# Fitting a minibinder to a peptidase A2 domain

The surface this minibinder covers is a patch of strands and loops, with exposed hydrophobic side chains and several charged ones nearby. It belongs to the target, a peptidase A2 domain-containing protein from the TACK group of archaea.

Target sequence: MKYNFKYSPPAPSLKVKFTKPFSNRSLDLQAKLDTGADMTVIPQHVIGKLKLIPVSRISVSSFDGREVWRYTYFVNLSFRNFEYKMVEVINAKRRDALLGRDVLNRMKIVLNGKKLSFSLLNP

Starting binder, 89 residues: MMSDLEIAKFLAEELAKIMAKVSDKEMEKEVEKLFNKLAKELEKEYDVIIELYKTNNKNKFVVYVGNYFAVISKEDGKASYKIFYDKGD

Predicted complex (target, then binder):
Amino acid sequence: MKYNFKYSPPAPSLKVKFTKPFSNRSLDLQAKLDTGADMTVIPQHVIGKLKLIPVSRISVSSFDGREVWRYTYFVNLSFRNFEYKMVEVINAKRRDALLGRDVLNRMKIVLNGKKLSFSLLNP
Amino acid sequence: MMSDLEIAKFLAEELAKIMAKVSDKEMEKEVEKLFNKLAKELEKEYDVIIELYKTNNKNKFVVYVGNYFAVISKEDGKASYKIFYDKGD
């Protein structure tokens, strides 16, 4: 798979289908692979579009050390031949999603920065 | 006669009790075992769909009963639950 050149510098990302659990409500959006993120992050607008129910609240630290509270939500994720159900995610003010280590640690990832290409293996 | 909410509360309480007693390694097996026993009994008496789901957190489970769902979790050796209503479509 090619890195996505809409990012500067280019980043590994792909289109992911996010689905409200036990529902046909879904949407596709770009998700950047982010090994620096503990949890998967969805854009705030996804909450309203999928009618997601807040299920918990966690304190997260920003890069500058400030703590903020974020609600968590359950979603199902699918992309290519991968499917993950009941993933607890947080929301943020962003355009695109982030796939965090909660998802990425369940697969083998190969990043080739010299070729700007990546592979997702072992679903 | 139990409502869907009362069934959800009952299942959540029983699952929280077993989760507090068992090790993290045994958690999934013991939760599924108890759930299957209780759900089978409840489904004989009530016209309701009851389903258990694992989450991406091995110490957290979700039980659906009609339009209710319970999130049951274990933190620091203590189990608890919270019940939500989702009207759906």

All structures and binding changes here come from computation, not measurement.

At the start, binder Y53, T55, V62, Y64 and V71 together cover target F22, F74 and M86, while binder F69 and F84 rest on target I53 and V55. Binder N56 hydrogen-bonds to the target's backbone. Binder K60, D86 and D89 form salt bridges with target E88, K20 and R25, respectively.

Every swap is in the binder, and each variant is compared with the parent sequence, the best design so far.

## E51→W, K54→R, Y64→Q and F84→I

Assume these four swaps are introduced together. Is binding predicted to drop?

Prediction: Yes, it drops. In the parent sequence, Y64 leans on target F22 and F84 on target I53 and V55, while E51 and K54 only graze the target. The variant cannot be placed reliably, so no single swap can be blamed.

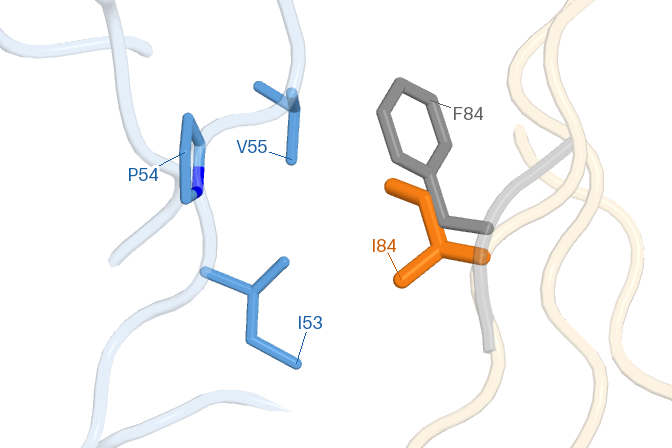
F84→I beside target I53, P54 and V55, with the old side chain gray, the new one orange and target residues blue. Throughout, dashed lines are the polar contacts of just the one model drawn; a bond that most other predictions lack is treated as absent in the text.

## G88→Q

Does G88→Q bring stronger binding than the parent sequence has?

Prediction: No, binding stays about the same. This loop glycine has no lasting target contact, and glutamine merely brushes target F22, apparently too little to matter. The swap is not kept.

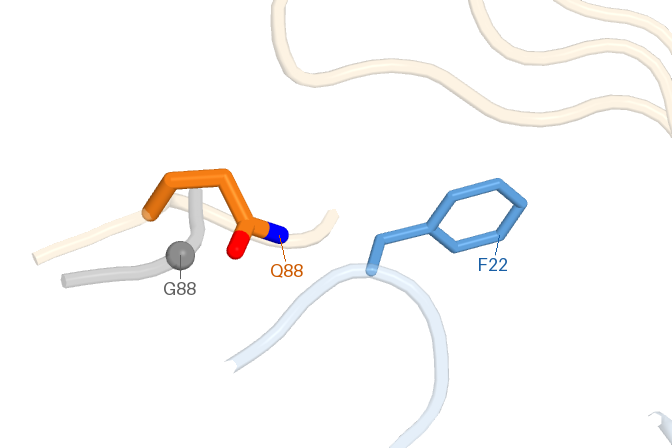
G88→Q beside target F22.

## T55→M

Relative to the parent sequence, is the T55→M variant a tighter or a looser binder?

Prediction: Looser. The loop threonine sits against target F74 and M86. Methionine might seem to suit such greasy neighbors, but it may be too long for the space. With no dependable pose for the variant, that remains a guess.

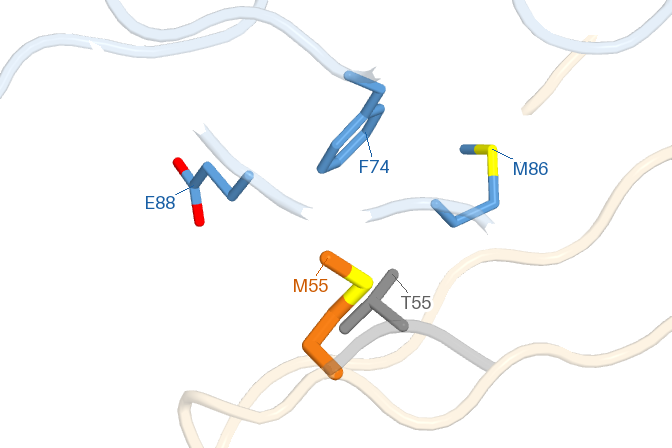
T55→M beside target F74, M86 and E88.

## Y64→G

Would the Y64→G variant outcompete the parent sequence for the target?

Prediction: Yes, plausibly it would. Tyrosine on the binder's second strand lies against target F22, and glycine gives up that contact. However, binder F69 now reaches target F22, and binder N56 gains a hydrogen bond to target D102. Removing one ring may let another settle more comfortably. The swap is carried forward.

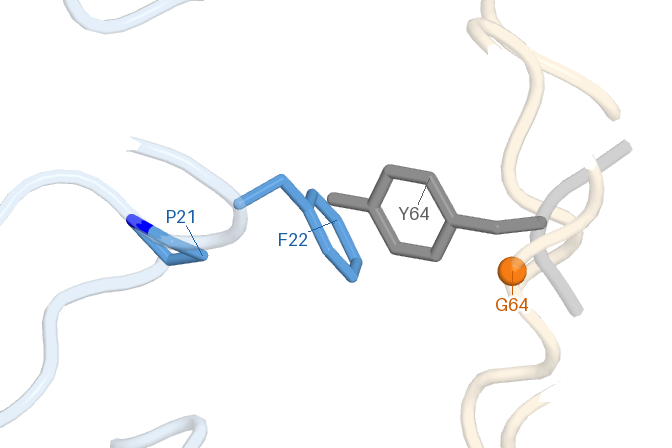
Y64→G beside target P21 and F22.

## E32→K

Would dropping E32→K from the panel mean missing a better binder?

Prediction: No, it binds about the same. The charge reverses on the binder's second helix, where neither side chain holds a target contact. The parent sequence stands.

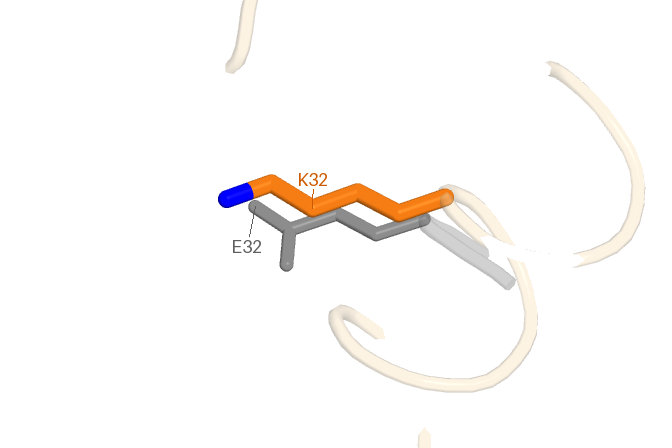
E32→K, with no target residue near enough to draw.

## D86→N

Assume D86→N is introduced. Is binding predicted to drop?

Prediction: Yes, it falls. The loop aspartate pairs with target K20 and touches target I53. Neutral asparagine cannot form that salt bridge and instead hydrogen-bonds to the backbone of target P21 and F22. Elsewhere, binder T55 loses target M86, and binder N56 loses its backbone bond to that residue and its packing on target V87. The charge pair may help hold the whole binder in position.

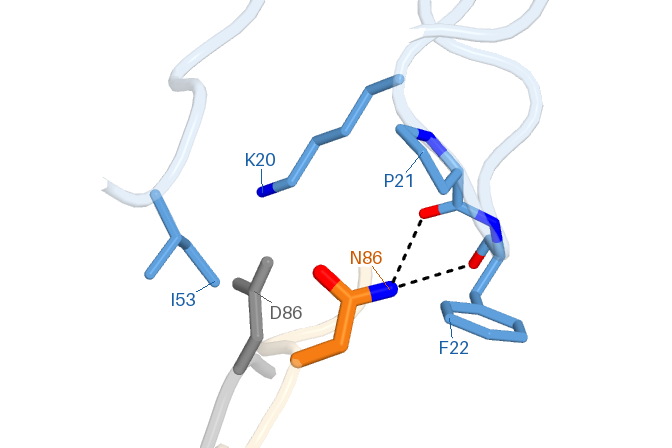
D86→N beside target K20, P21, F22 and I53.

## N56→S

Does N56→S give stronger binding than that of the parent sequence?

Prediction: Yes, much stronger. In this loop, serine keeps the backbone-to-backbone hydrogen bond with target M86, the packing on target V87 and the bond to the backbone of target E88. The bond to target D102 goes, but binder K60 now hydrogen-bonds to target S56 and lies against target E88. A smaller polar side chain probably lets this region seat more closely. The swap joins the parent sequence.

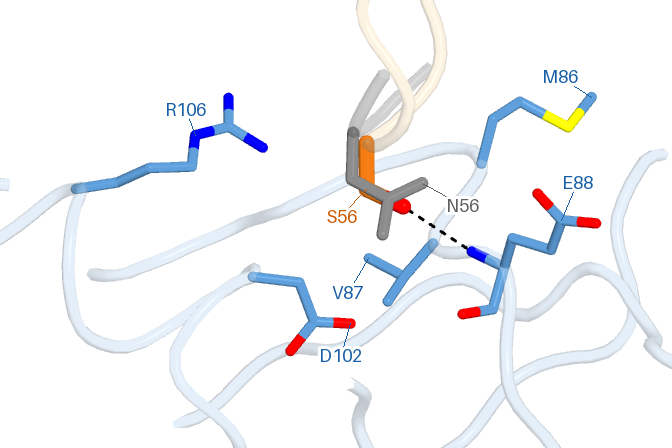
N56→S beside target M86, V87, E88 and D102.

## M27→I, E41→K, K54→P and S56→N

Is a variant with these four swaps a tighter or a looser binder than the parent sequence?

Prediction: Far looser. The helix positions, 27 and 41, make no steady target contact, and proline at 54 grazes target K85 and M86 as lysine does. Asparagine at 56 trades the backbone bonds with target M86 and E88 for bonds to target D102 and R106, and binder K60 loses its added contacts. Position 56 is the likeliest cause, though this variant does not isolate it.

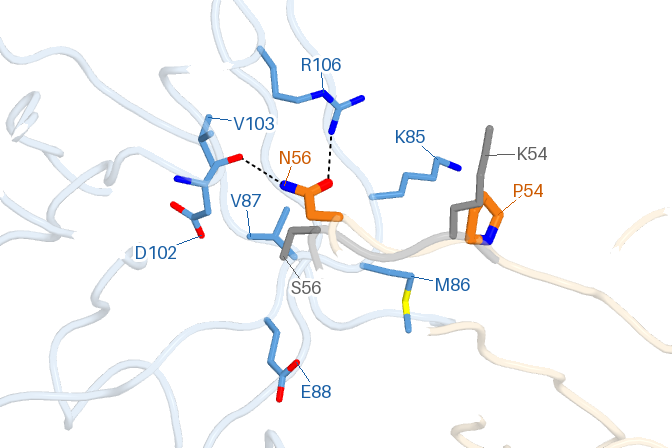
S56→N and K54→P beside target K85, M86, E88, D102 and R106.

## Y53→E

Would the Y53→E variant outcompete the parent sequence?

Prediction: No, plausibly it would lose. Tyrosine on the binder's first strand covers target F22 and M86. Glutamate still touches both and adds a salt bridge to target K85, while binder V62 reaches target F22. The contacts alone do not explain the loss, but shielding a charge from water beside hydrophobic residues may cost more than the bridge returns.

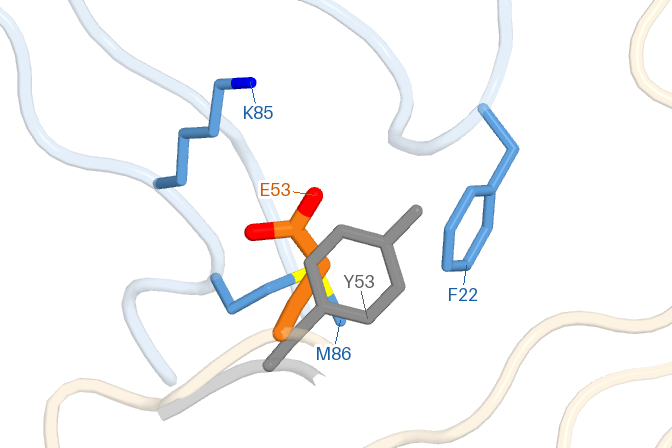
Y53→E beside target F22, K85 and M86.

## A12→G

If A12→G is left off the panel, is a better binder missed?

Prediction: No, binding is about level. This position on the binder's first helix engages no target residue before or after. Glycine tends to destabilize helices, but no binding penalty shows here. Alanine stays.

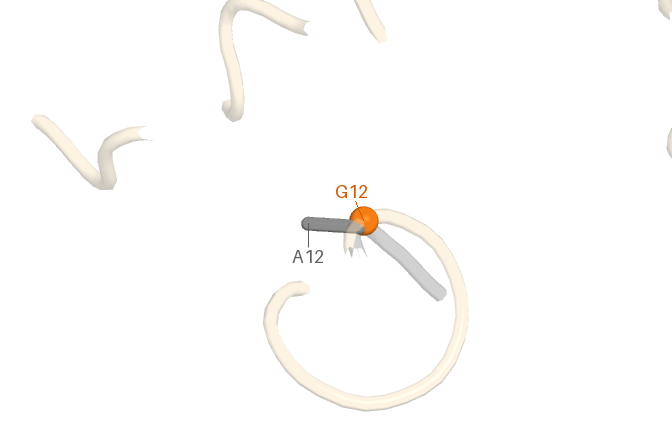
A12→G, with no target residue close enough to show.

## D47→G, I49→K, K54→P and S56→N

Assume all four swaps are made. Is binding expected to drop?

Prediction: Yes, it declines. Binder loop positions 47 and 49 stay off the interface, and 54 remains at its fringe. Asparagine at 56 keeps only the packing on target V87, and binder K60 again loses its bond to target S56 and its packing on target E88. The recurring losses suggest that giving up serine is the costly change.

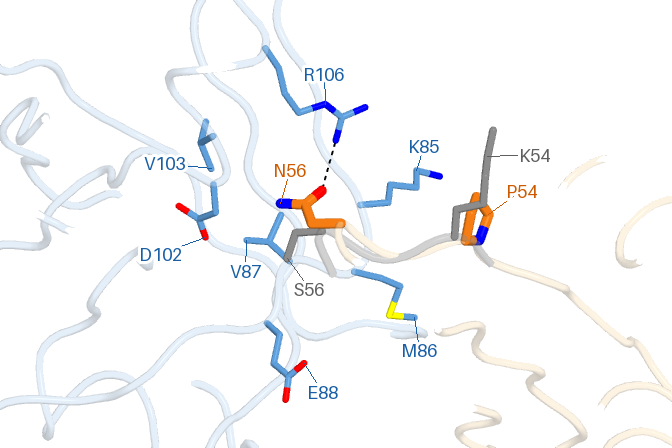
S56→N and K54→P beside target K85, M86, V87 and E88.

## S56→R, V62→L, V71→Y and D86→Q

Do these swaps together strengthen binding over the parent sequence?

Prediction: No, binding weakens sharply. All four enlarge a contacting side chain: the serine against the target backbone, two strand valines on target F74, and the aspartate paired with target K20. Crowding and a lost charge are both plausible causes, but the variant has no trustworthy pose to distinguish them.

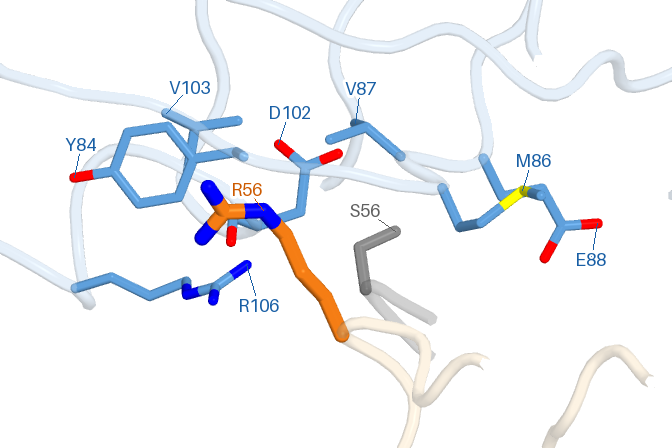
S56→R, with the variant laid onto the parent sequence's pose, beside target Y84, M86, V87, E88 and R106.

## T55→N, N57→H, F84→I and G88→H

Relative to the parent sequence, do these swaps make a tighter or a looser binder?

Prediction: Much looser. Asparagine at 55 replaces packing on target F74 and M86 with a hydrogen bond to the latter's backbone, and neighboring binder S56 loses its hold on target M86, V87 and E88. Isoleucine at 84 keeps target V55 but loses target I53. Histidine at 57 only skims target M39 and E88.

Histidine at 88 does engage target F22, and binder Y53, F69 and K82 also gain contacts. Disruption around binder S56 probably outweighs these gains, although the swaps cannot be separated.

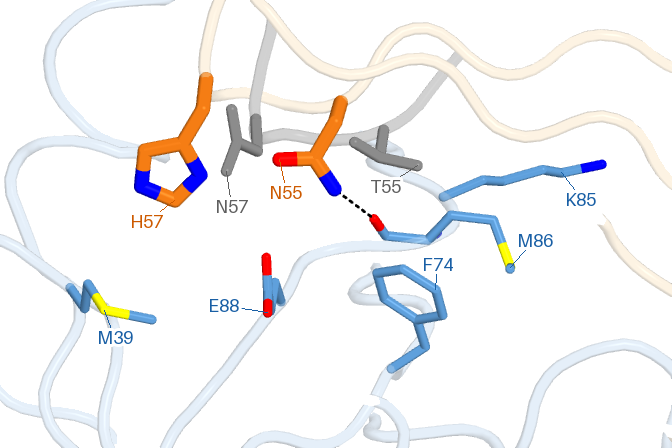
T55→N and N57→H beside target M39, F74, M86 and E88.

## Y53→I, V71→L, F84→I and G88→Y

Would a variant carrying these swaps outcompete the parent sequence?

Prediction: No, plausibly it would lose by a wide margin. It removes the rings that cover target F22 and M86 and target I53 and V55, lengthens the valine on target F74 and puts bulk beside the target's F22 loop. No reliable pose emerges, so the cause is uncertain, but side-chain shape may matter here as well as hydrophobicity.

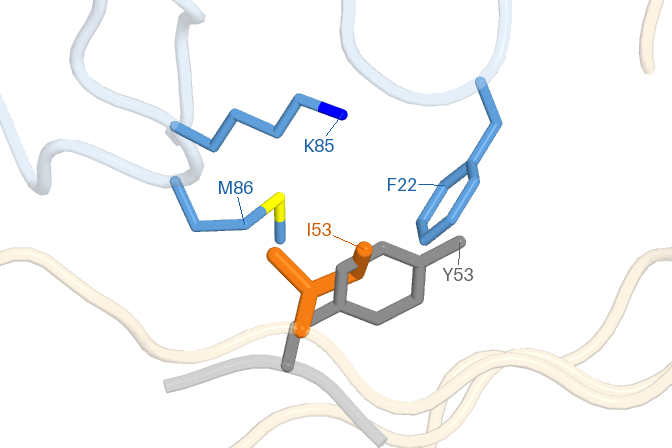
Y53→I beside target F22, K85 and M86.

## L52→F, K54→P, K87→P and G88→Q

Would dropping this variant from the panel mean missing a better binder?

Prediction: Yes, it binds better, and all four swaps are kept. Where glycine only brushes the target, glutamine at 88 lies against target F22 and S23 and hydrogen-bonds to the latter. Binder E51 and V62 also close onto target F22, and binder Y53 onto target K85. Binder positions 52 and 87 make no steady contact, and 54 stays marginal.

G88→Q alone makes little predicted difference in the starting design, so context seems to matter. Proline at 87 may stiffen the loop and aim the glutamine, but no swap can take sole credit.

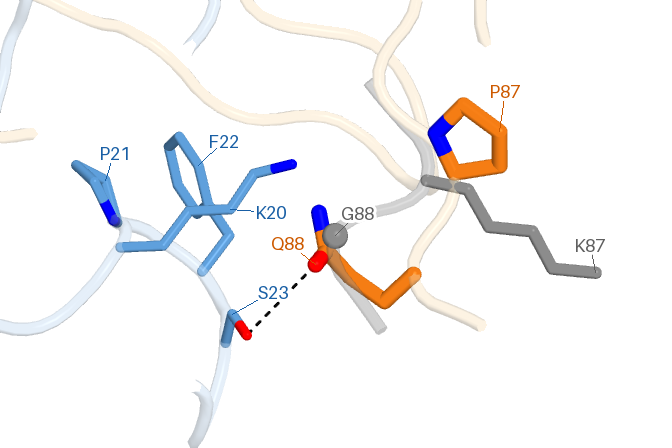
G88→Q and K87→P beside target K20, P21, F22 and S23.

## S56→F

Assume S56→F is introduced. Is binding predicted to drop?

Prediction: Yes, steeply. Phenylalanine touches target Y84, V87 and R106 but forfeits the bonds to the backbone of target M86 and E88. Binder T55 and K60 lose contacts too, although binder F69 and F84 gain target I53. The bulky ring probably pries the loop away from the target backbone. Serine stays.

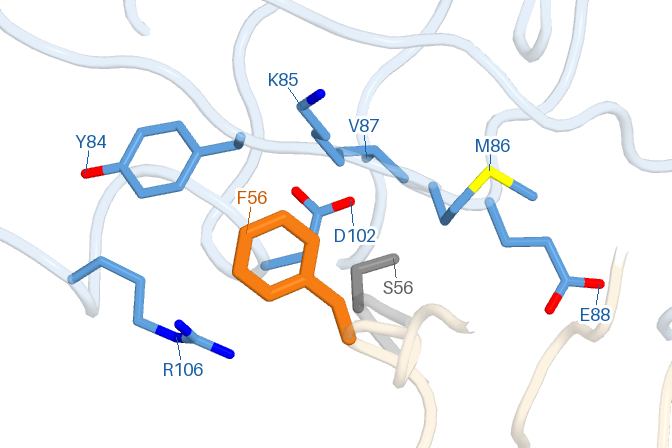
S56→F beside target Y84, M86, V87, E88 and R106.

## What this target wants from a binder

The best design carries L52→F, K54→P, N56→S, Y64→G, K87→P and G88→Q. It is predicted to bind far better than the start, with a confidently modelled interface.

Final sequence: MMSDLEIAKFLAEELAKIMAKVSDKEMEKEVEKLFNKLAKELEKEYDVIIEFYPTSNKNKFVVGVGNYFAVISKEDGKASYKIFYDPQD

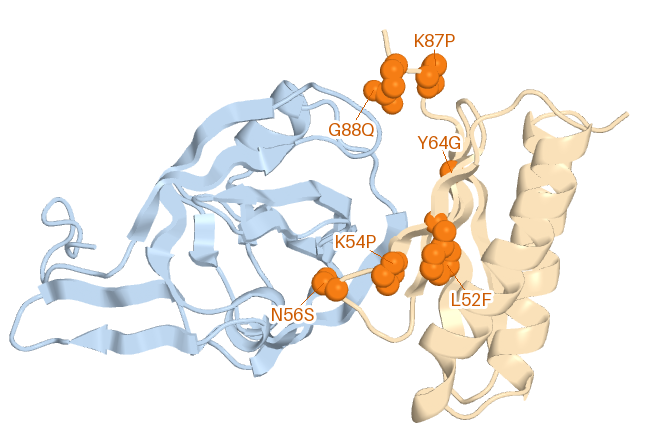
The final complex, with the target pale blue, the binder pale orange and side chains that differ from the start as orange spheres.

The predictions most clearly favor a small polar serine at binder position 56, bonded to the backbone of target M86 and E88, with binder K60 pairing with target E88. They also favor compact threonine at 55, aromatic tyrosine at 53 and a negative charge at 86 facing target K20.

Over the hydrophobic patch, the favored design keeps binder V62 and V71 on target F74, and binder F69 and F84 on target V55, though none is tested alone. Glycine at 64 appears to leave room around target F22, and glutamine at 88, alongside its companion swaps, adds a hold on the same target loop.

The predictions argue against larger side chains at binder positions 55 and 56, a negative charge at 53 and neutralizing 86. Single swaps on the binder's helices offer no predicted gain, and new contacts elsewhere do not appear to repay the loss of the backbone bonds at position 56.